# Reshaping a nanobody against a bacterial transcriptional regulator

The starting design is a 126-residue nanobody that lays all three CDRs and part of its framework against a predicted transcriptional regulator from Gammaproteobacteria. All structures and binding effects described here are computed rather than measured.

Target sequence: MTTARIGVMPEHMIRRRMLAIAKGAYIPEPGEPKVWYASMKAASAVFSEENMNLLRIIDEKKPETVSELAELTGRAKSNLSVTLKNLEQKSLIRMVAGKGKAKKPVAMFTDVEIVISLAFERRFEALQVA

Starting nanobody: QVQLQESGGGLVQAGGSLRLSCAASGGYSNIILMAWFRQAPGKAREFAAGIIVESGTKDYEDSVKGRFTISRDNAKNTMYLQMNSLKPEDTAVYYCAAHGLVWDEEKGDFEDEIYWGKGTQVTVSS

Structure prediction before any mutation:
């Protein structure tokens, strides 16, 4: 499976959802987006052409090290390390143990569906959190 | 996997201040929100303050607004709650909570996970 459903809705609804889950007052449904952005602008900054191309290369070539990915992309290793850290923070990749002491990137998904849904917004607006 | 350790609780006179800390350690999780909850004797656990990790957006229960300040030190992976102008009704066990996204390889998706600390007692004498 390589497609992620990513949600977009106002920040206060994202906060309501997070708090309700933390309190045990809400259990996400299967297929419900797990990663949410406060705006289309925020989402497009993360799912840029550059970042999506990088995810595709990671998934297709399966580099074993950041140095190998640097060679595949023609990018400086130091710049790539910063980008990978940023992508991991945003849940697009995970850095996992490779062979030996090296860590390797793994793409969490390569395809994205962006969800803007009044039904989800109404659900999260109705959640009883302070 | 993720472990939360609270500290900084204790006994203080009304009008005093305390600073709670919550250090996150252990397993790997993408923590997206950290929060303080509190539970007074005989009452349900309630939200006090929270901070969204990515944006730094803070939220407070109405009863603590202006008196409590939540903050986070990314370098130390530690969250703080500065509690000023404390009142006897603030007496409670304060719990650190974290909302994480954990990759479930079998499902090929993230799962929401909630981690709780063991709590730290705050007692405000009148």
């Amino acid at each position: 499976m390589t497609t992620a459903r990513i949600g977009v809705m106002p920040e206060h609804m994202i906060r309501r959802r997070m708090l309700a889950i933390a309190k045990g007052a809400y259990i996400p449904e299967p297929g419900e987006p797990k990663v949410w952005y406060a705006s289309m602008k925020a989402a497009s900054a993360v799912f840029s052409e550059e970042n999506m191309n990088l995810l595709r290369i990671i998934d297709e070539k399966k580099p074993e090290t950041v140095s190998e990915l640097a060679e595949l992309t023609g990018r400086a290793k130091s710049n790539l390390s910063v980008t990978l850290k940023n992508l991991e923070q945003k849940s697009l990749i995970r850095m996992v143990a490779g062979k030996g002491k090296a860590k390797k990137p793994v793409a969490m998904f390569t395809d994205v569906e962006i969800v803007i849904s009044l039904a989800f917004e109404r659900r999260f607006e109705a959640l009883q959190v302070a | 996997q993720v472990q939360l350790q609270e500290s900084g609780g204790g006994l203080v006179q009304a009008g005093g201040s305390l600073r709670l800390s919550c250090a996150a350690s252990g397993g790997y999780s993408n923590i997206i929100l950290m929060a303080w909850f509190r539970q007074a004797p005989g009452k349900a656990r309630e939200f006090a303050a929270g901070i969204i990790v990515e944006s730094g957006t803070k939220d407070y229960e109405d009863s603590v607004k202006g008196r409590f300040t939540i903050s986070r030190d990314n370098a130390k992976n530690t969250m703080y709650l500065q509690m000023n102008s404390l009142k006897p009704e603030d007496t409670a066990v304060y719990y650190c909570a974290a909302h994480g996204l954990v990759w479930d390889e079998e499902k090929g998706d993230f799962e929401d996970e909630i981690y709780w600390g063991k709590g730290t007692q705050v007692t405000v004498s009148s």

Numbering runs sequentially along each chain, not by an antibody scheme. The binder's I32, L33, F37, F47, H99 and I114 cover a helical stretch of the target from M18 to K23. Binder D59 and D112 form salt bridges with target R15 and R17, respectively. In CDR3, L101, W103 and F110 cover a second patch around target K34 and M108.

## 1. E54A

With E54A in place, the nanobody is predicted to bind worse than the starting design, which remains the current lead. E54 only grazes target K90, yet the alanine mutant cannot be placed reliably on the target. Loss of a loose charge attraction may contribute.

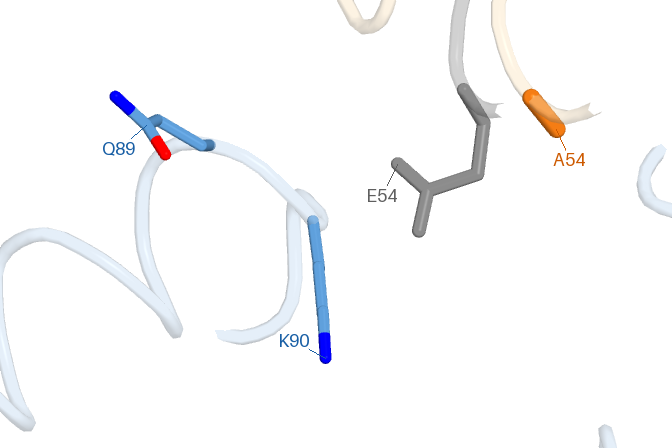
E54A near target Q89 and K90, with the old side chain gray, the new one orange and target residues blue. Only one of the repeated predictions is pictured each time, with dashes for its possible hydrogen bonds; the text goes by what most predictions agree on, which may be fewer bonds.

## 2. I52T

I52T is expected to strengthen the complex and becomes the current lead. Isoleucine rests against target R15; threonine keeps that contact and adds M18, while binder S55 gains a hydrogen bond to target E11. A smaller, more polar residue may let CDR2 settle against this charged surface.

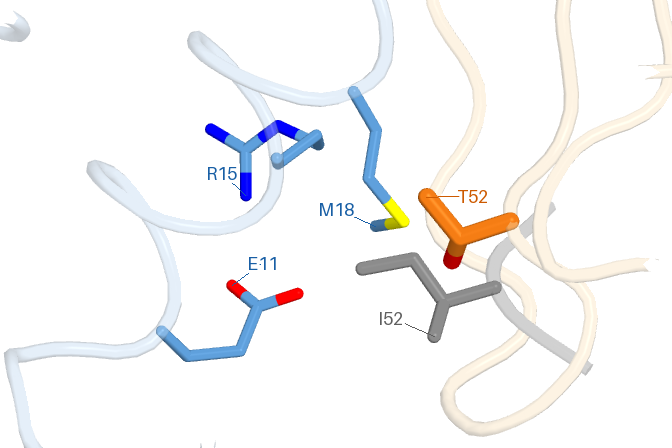
I52T beside target E11, R15 and M18.

## 3. K107F/G108I

The predicted affinity of K107F/G108I is far lower than the current lead's. Neither original residue engages the target consistently, nor does F107. I108 reaches target T2, but binder T52 loses its contact with target M18, and binder H99 its hydrogen bond to that residue's backbone. Replacing glycine may distort the loop, though the substitutions are not separated.

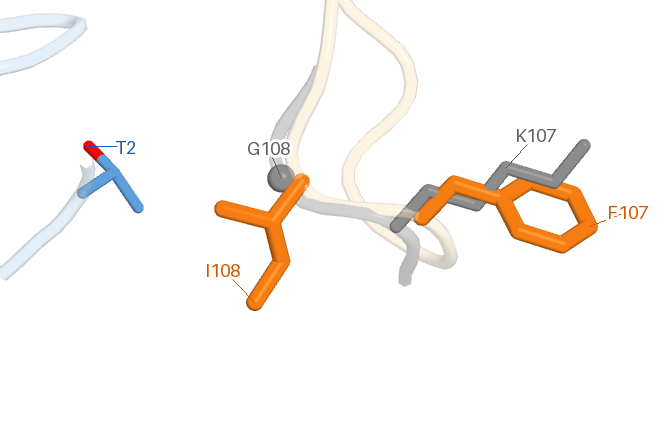
K107F/G108I with target T2.

## 4. T52K/S55G

The modeled complex suggests that T52K/S55G loosens binding. K52 forms a salt bridge with target E11 and still touches M18, but leaves R15, while G55 has no hydroxyl to offer E11. Hydrogen bonds from binder H99 and F110 also disappear, so the new charge pair apparently fails to cover the losses.

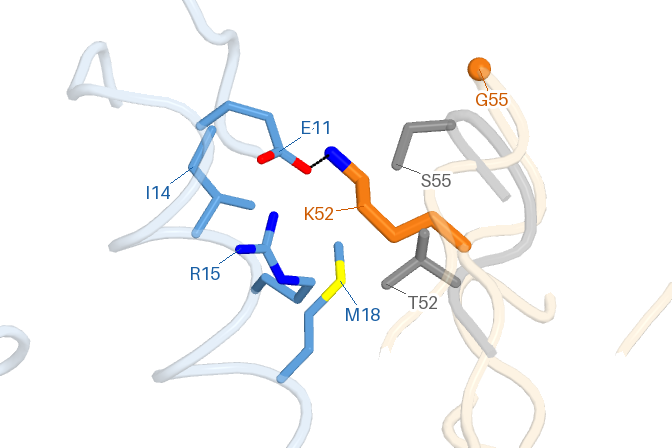
T52K/S55G among target E11, I14, R15 and M18.

## 5. N30R

The N30R mutant is predicted to bind better and is carried forward. It trades a hydrogen bond to target S91 for glancing contacts with V35, Q89, K90 and S91. These contacts do not readily explain the gain.

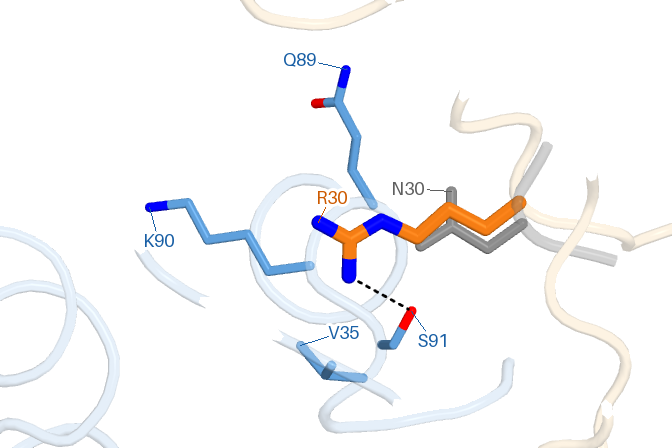
N30R near target V35, Q89, K90 and S91.

## 6. I32L

In the I32L mutant, computed recognition of the target is poorer than in the current lead. Both isomers touch target M18. Although binder R30 gains contact with target K90, binder D59 and F110 lose target L19 and V35, respectively. Side-chain shape seems to matter here beyond hydrophobicity.

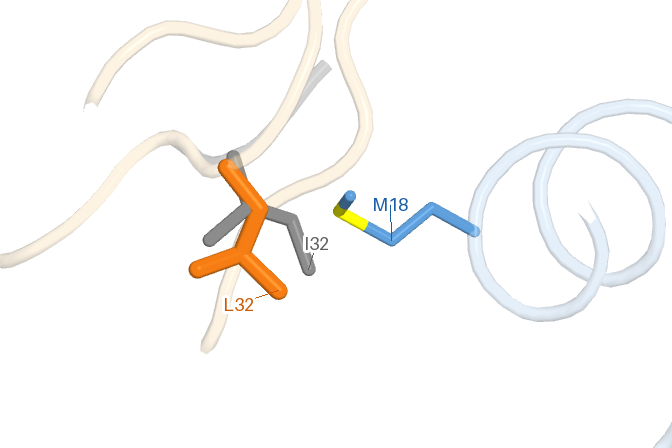
I32L against target M18.

## 7. F110L

With F110L, the nanobody is predicted to bind better, giving a new lead. Leucine still lies against target K34 and M108, but in this model lacks phenylalanine's contacts with V35 and S91 and its backbone hydrogen bond to K34. Binder D112 also loses its bridge to target R17.

In exchange, binder R30 hydrogen-bonds to the target's Q89 backbone and leans on K90, which now pairs with binder E54. The smaller side chain may allow this edge of the interface to close.

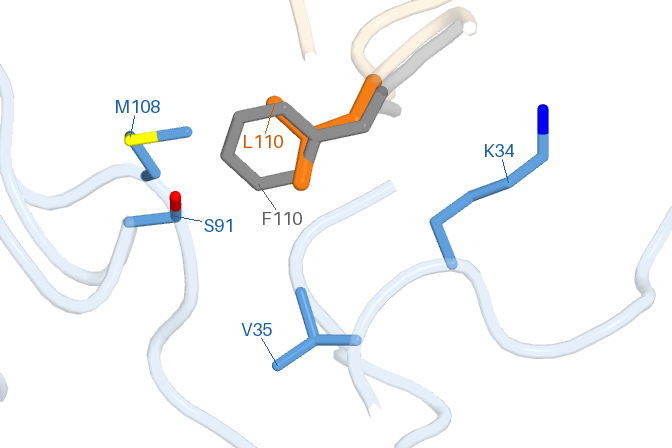
F110L among target K34, V35, S91 and M108.

## 8. G100A/I114V

G100A/I114V is expected to strengthen the complex, and both substitutions are kept. Position 100 makes no lasting contact either way, and valine covers target I21 and A22 as isoleucine does. Binder D112, however, switches its salt bridge from target K34 to R17 and picks up P28. CDR3 probably shifts subtly, but neither substitution can be credited alone.

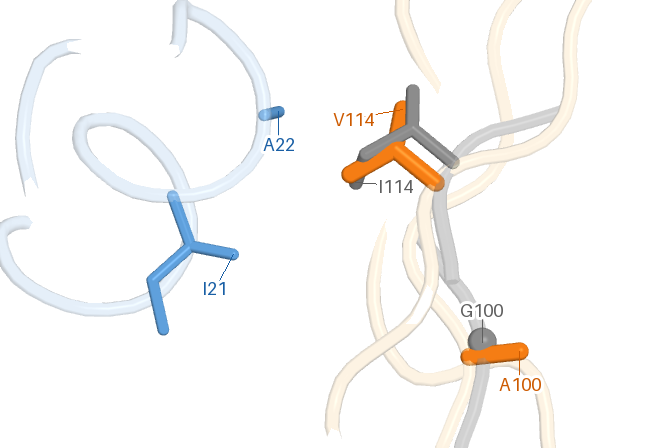
G100A/I114V with target I21 and A22.

## 9. L33N/T52D

Modeled affinity for L33N/T52D is far below the current lead's. N33 retains target M18 but loses L19, while D52 leaves R15 and only brushes M18. Binder H99 and L110 lose their hydrogen bonds too. Surrounding a methionine with such polar groups may be costly.

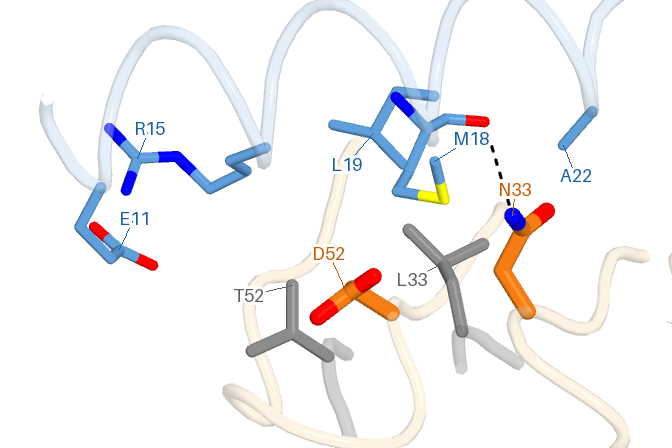
L33N/T52D near target E11, R15, M18, L19 and A22.

## 10. L33W/L110Q

The model suggests that L33W/L110Q greatly loosens binding. W33 adds target A22 to its M18 and L19 contacts. In the current lead, L110 touches target K34, S91 and M108 and has regained the backbone hydrogen bond to K34; Q110 offers only a hydrogen bond to S91, and binder R30 loses its own bond there. Crowding by tryptophan, lost nonpolar contact, or both could be responsible.

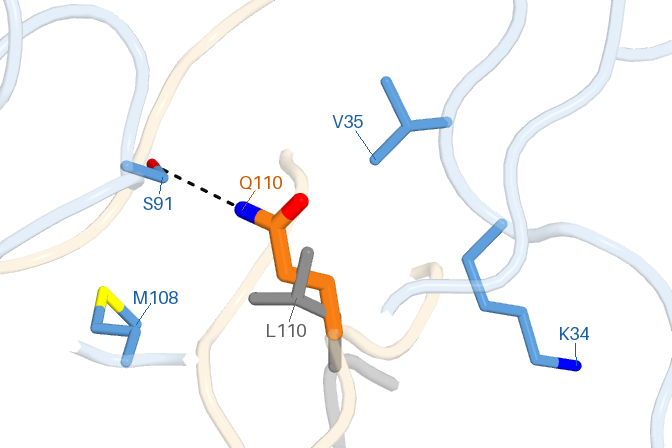
L110Q among target K34, V35, S91 and M108.

## 11. H99T/W103Q

The H99T/W103Q mutant is predicted to bind far worse. In the current lead, H99 hydrogen-bonds to the target's M18 backbone and touches I21, while W103 lies across target R94, M108 and F109. The mutant has no dependable placement, perhaps because it loses a ring at both patches at once.

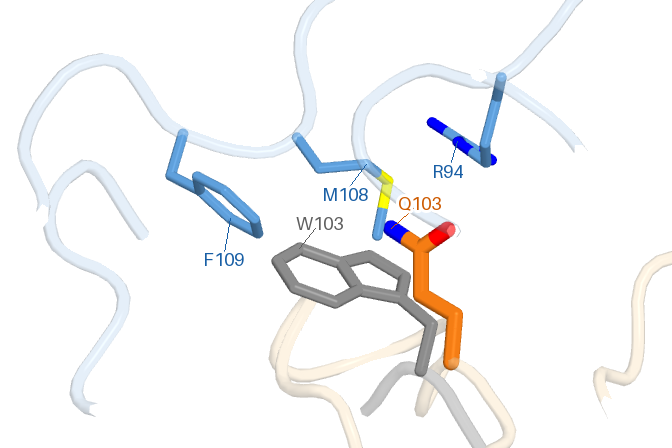
W103Q beside target R94, M108 and F109.

## 12. Y28T

In the Y28T mutant, predicted recognition is about equal to the current lead's, and the substitution is not kept. Tyrosine merely skims target E88, and threonine finds no regular partner, as one might expect at a peripheral position.

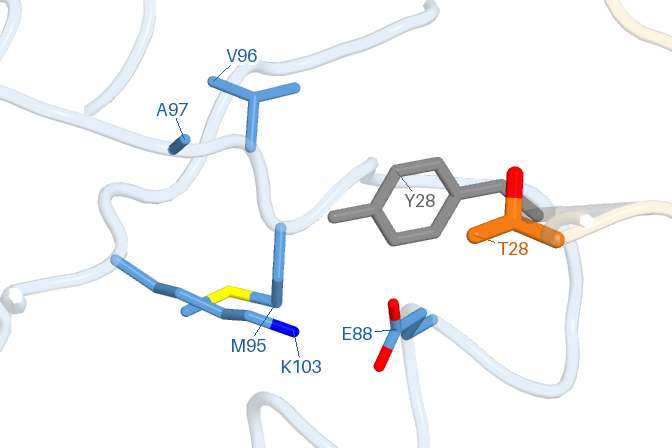
Y28T near target E88, M95, V96, A97 and K103.

## 13. I32Q

With I32Q, the nanobody is expected to bind worse. Glutamine still touches target M18, but binder R30 loses its hydrogen bond to target Q89. Taken with I32L, this suggests that β-branched isoleucine helps set the shape of CDR1.

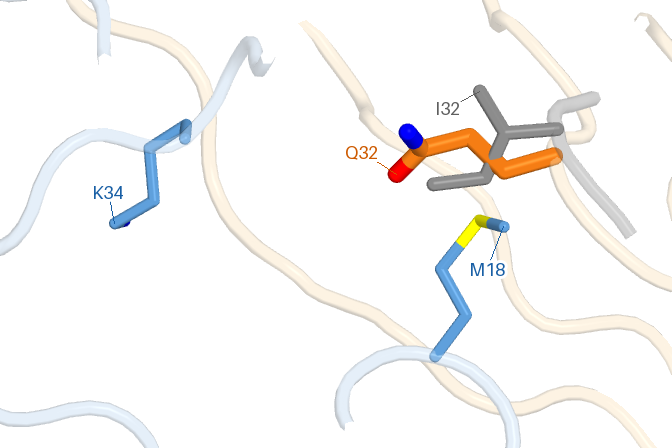
I32Q with target M18 and K34.

## 14. D112Q

D112Q is expected to weaken the complex greatly. Aspartate pairs with target R17 and touches I21 and P28, whereas neutral glutamine contacts only K34. That lysine gains binder D109 as a partner but loses contacts with binder L101, L110 and E111. The bridge to the arginine plausibly holds CDR3 in register.

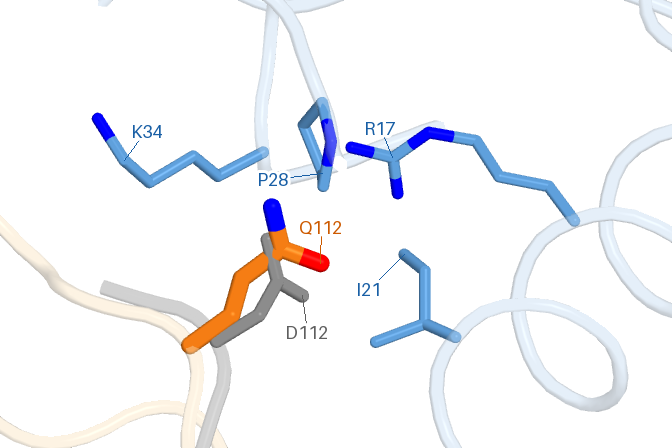
D112Q among target R17, I21, P28 and K34.

## 15. I32N/H99F

The computed affinity of I32N/H99F is much lower than the current lead's. Position 32 still meets target M18, and F99 still meets M18 and I21, but a phenyl ring cannot make histidine's hydrogen bond. Binder R30 also loses its bonds to target Q89 and S91. Either substitution could contribute.

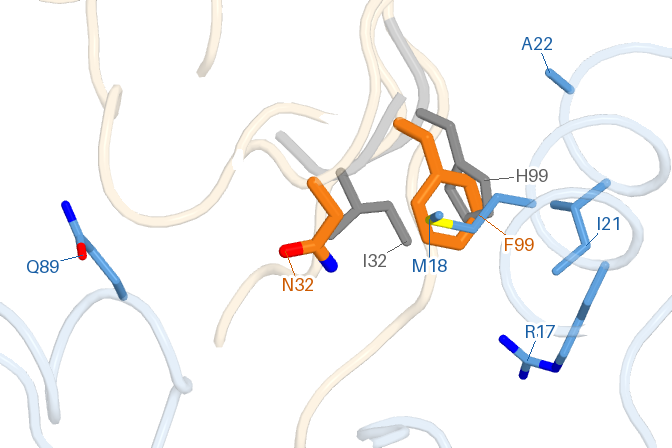
I32N/H99F near target R17, M18, I21, A22 and Q89.

## 16. H99F

The modeled complex suggests that H99F alone sharply loosens binding. Phenylalanine keeps target I21 but loses both the contact and the hydrogen bond with M18, and binder L110 and E111 let go of target K34. An aromatic ring is apparently not enough; histidine's polar nitrogen and smaller size probably both matter.

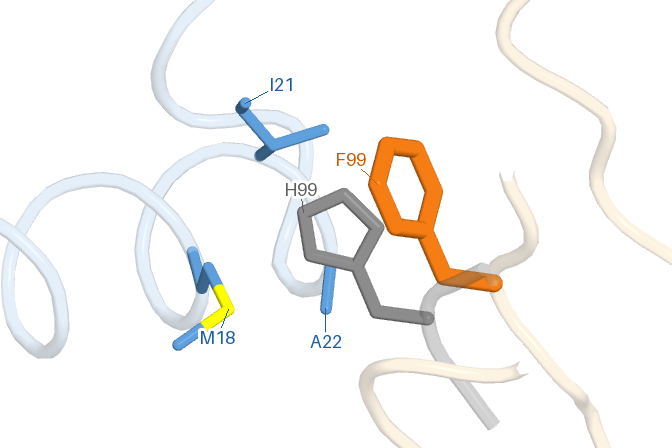
H99F beside target M18, I21 and A22.

## 17. Y28H/D112R

The Y28H/D112R mutant is predicted to bind far worse. H28 gives up a faint contact with target E88, while R112 keeps target I21 but loses R17 and P28. Despite new contacts with target A22 and K34, binder E54 and D59 lose their salt bridges. Given the tolerance for Y28T and the cost of D112Q, reversing the charge opposite target R17 is the likelier cause.

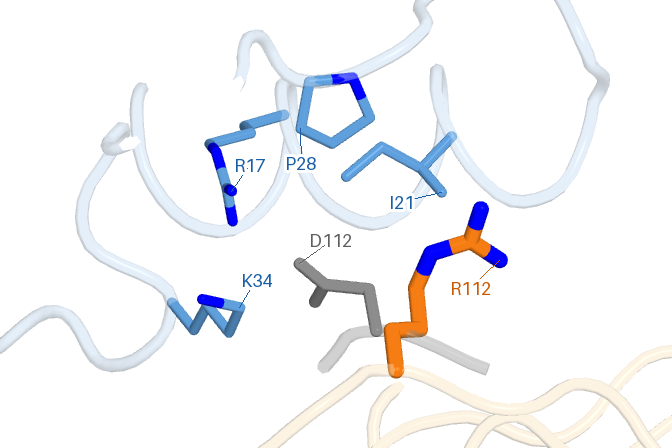
D112R among target R17, I21, P28 and K34.

## The final design and what the target asks for

The best design is mutant 8, which carries N30R/I52T/G100A/F110L/I114V. It is predicted to bind far better than the start, and its interface is modeled with confidence.

Final nanobody: QVQLQESGGGLVQAGGSLRLSCAASGGYSRIILMAWFRQAPGKAREFAAGITVESGTKDYEDSVKGRFTISRDNAKNTMYLQMNSLKPEDTAVYYCAAHALVWDEEKGDLEDEVYWGKGTQVTVSS

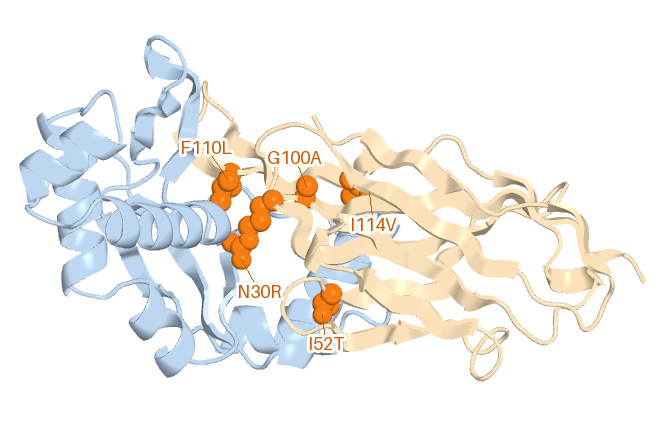
The final complex, with the target pale blue, the binder pale orange and side chains that differ from the start as orange spheres.

The predictions favor a nonpolar center with polar anchors around it. Over the target's M18 to A22 stretch, the binder does best with isoleucine at 32, leucine at 33, histidine at 99 for the backbone hydrogen bond, and valine at 114 together with alanine at 100. Over target M108, the favored design has leucine at 110 and retains tryptophan at 103.

Around these, the models prefer aspartate at 112 facing target R17, threonine at 52 beside target R15, and arginine at 30 with glutamate at 54 near target Q89 and K90. Binder S55 and D59 add bonds to target E11 and R15, while binder position 28 appears to matter little.

The predictions argue against removing the acids at binder positions 54 and 112, replacing H99 with phenylalanine, or exchanging I32 even for leucine. Polar or oversized residues at 33, charges at 52, glutamine at 103 or 110, and hydrophobic residues at 107 and 108 also look unfavorable, though that evidence comes only from double mutants.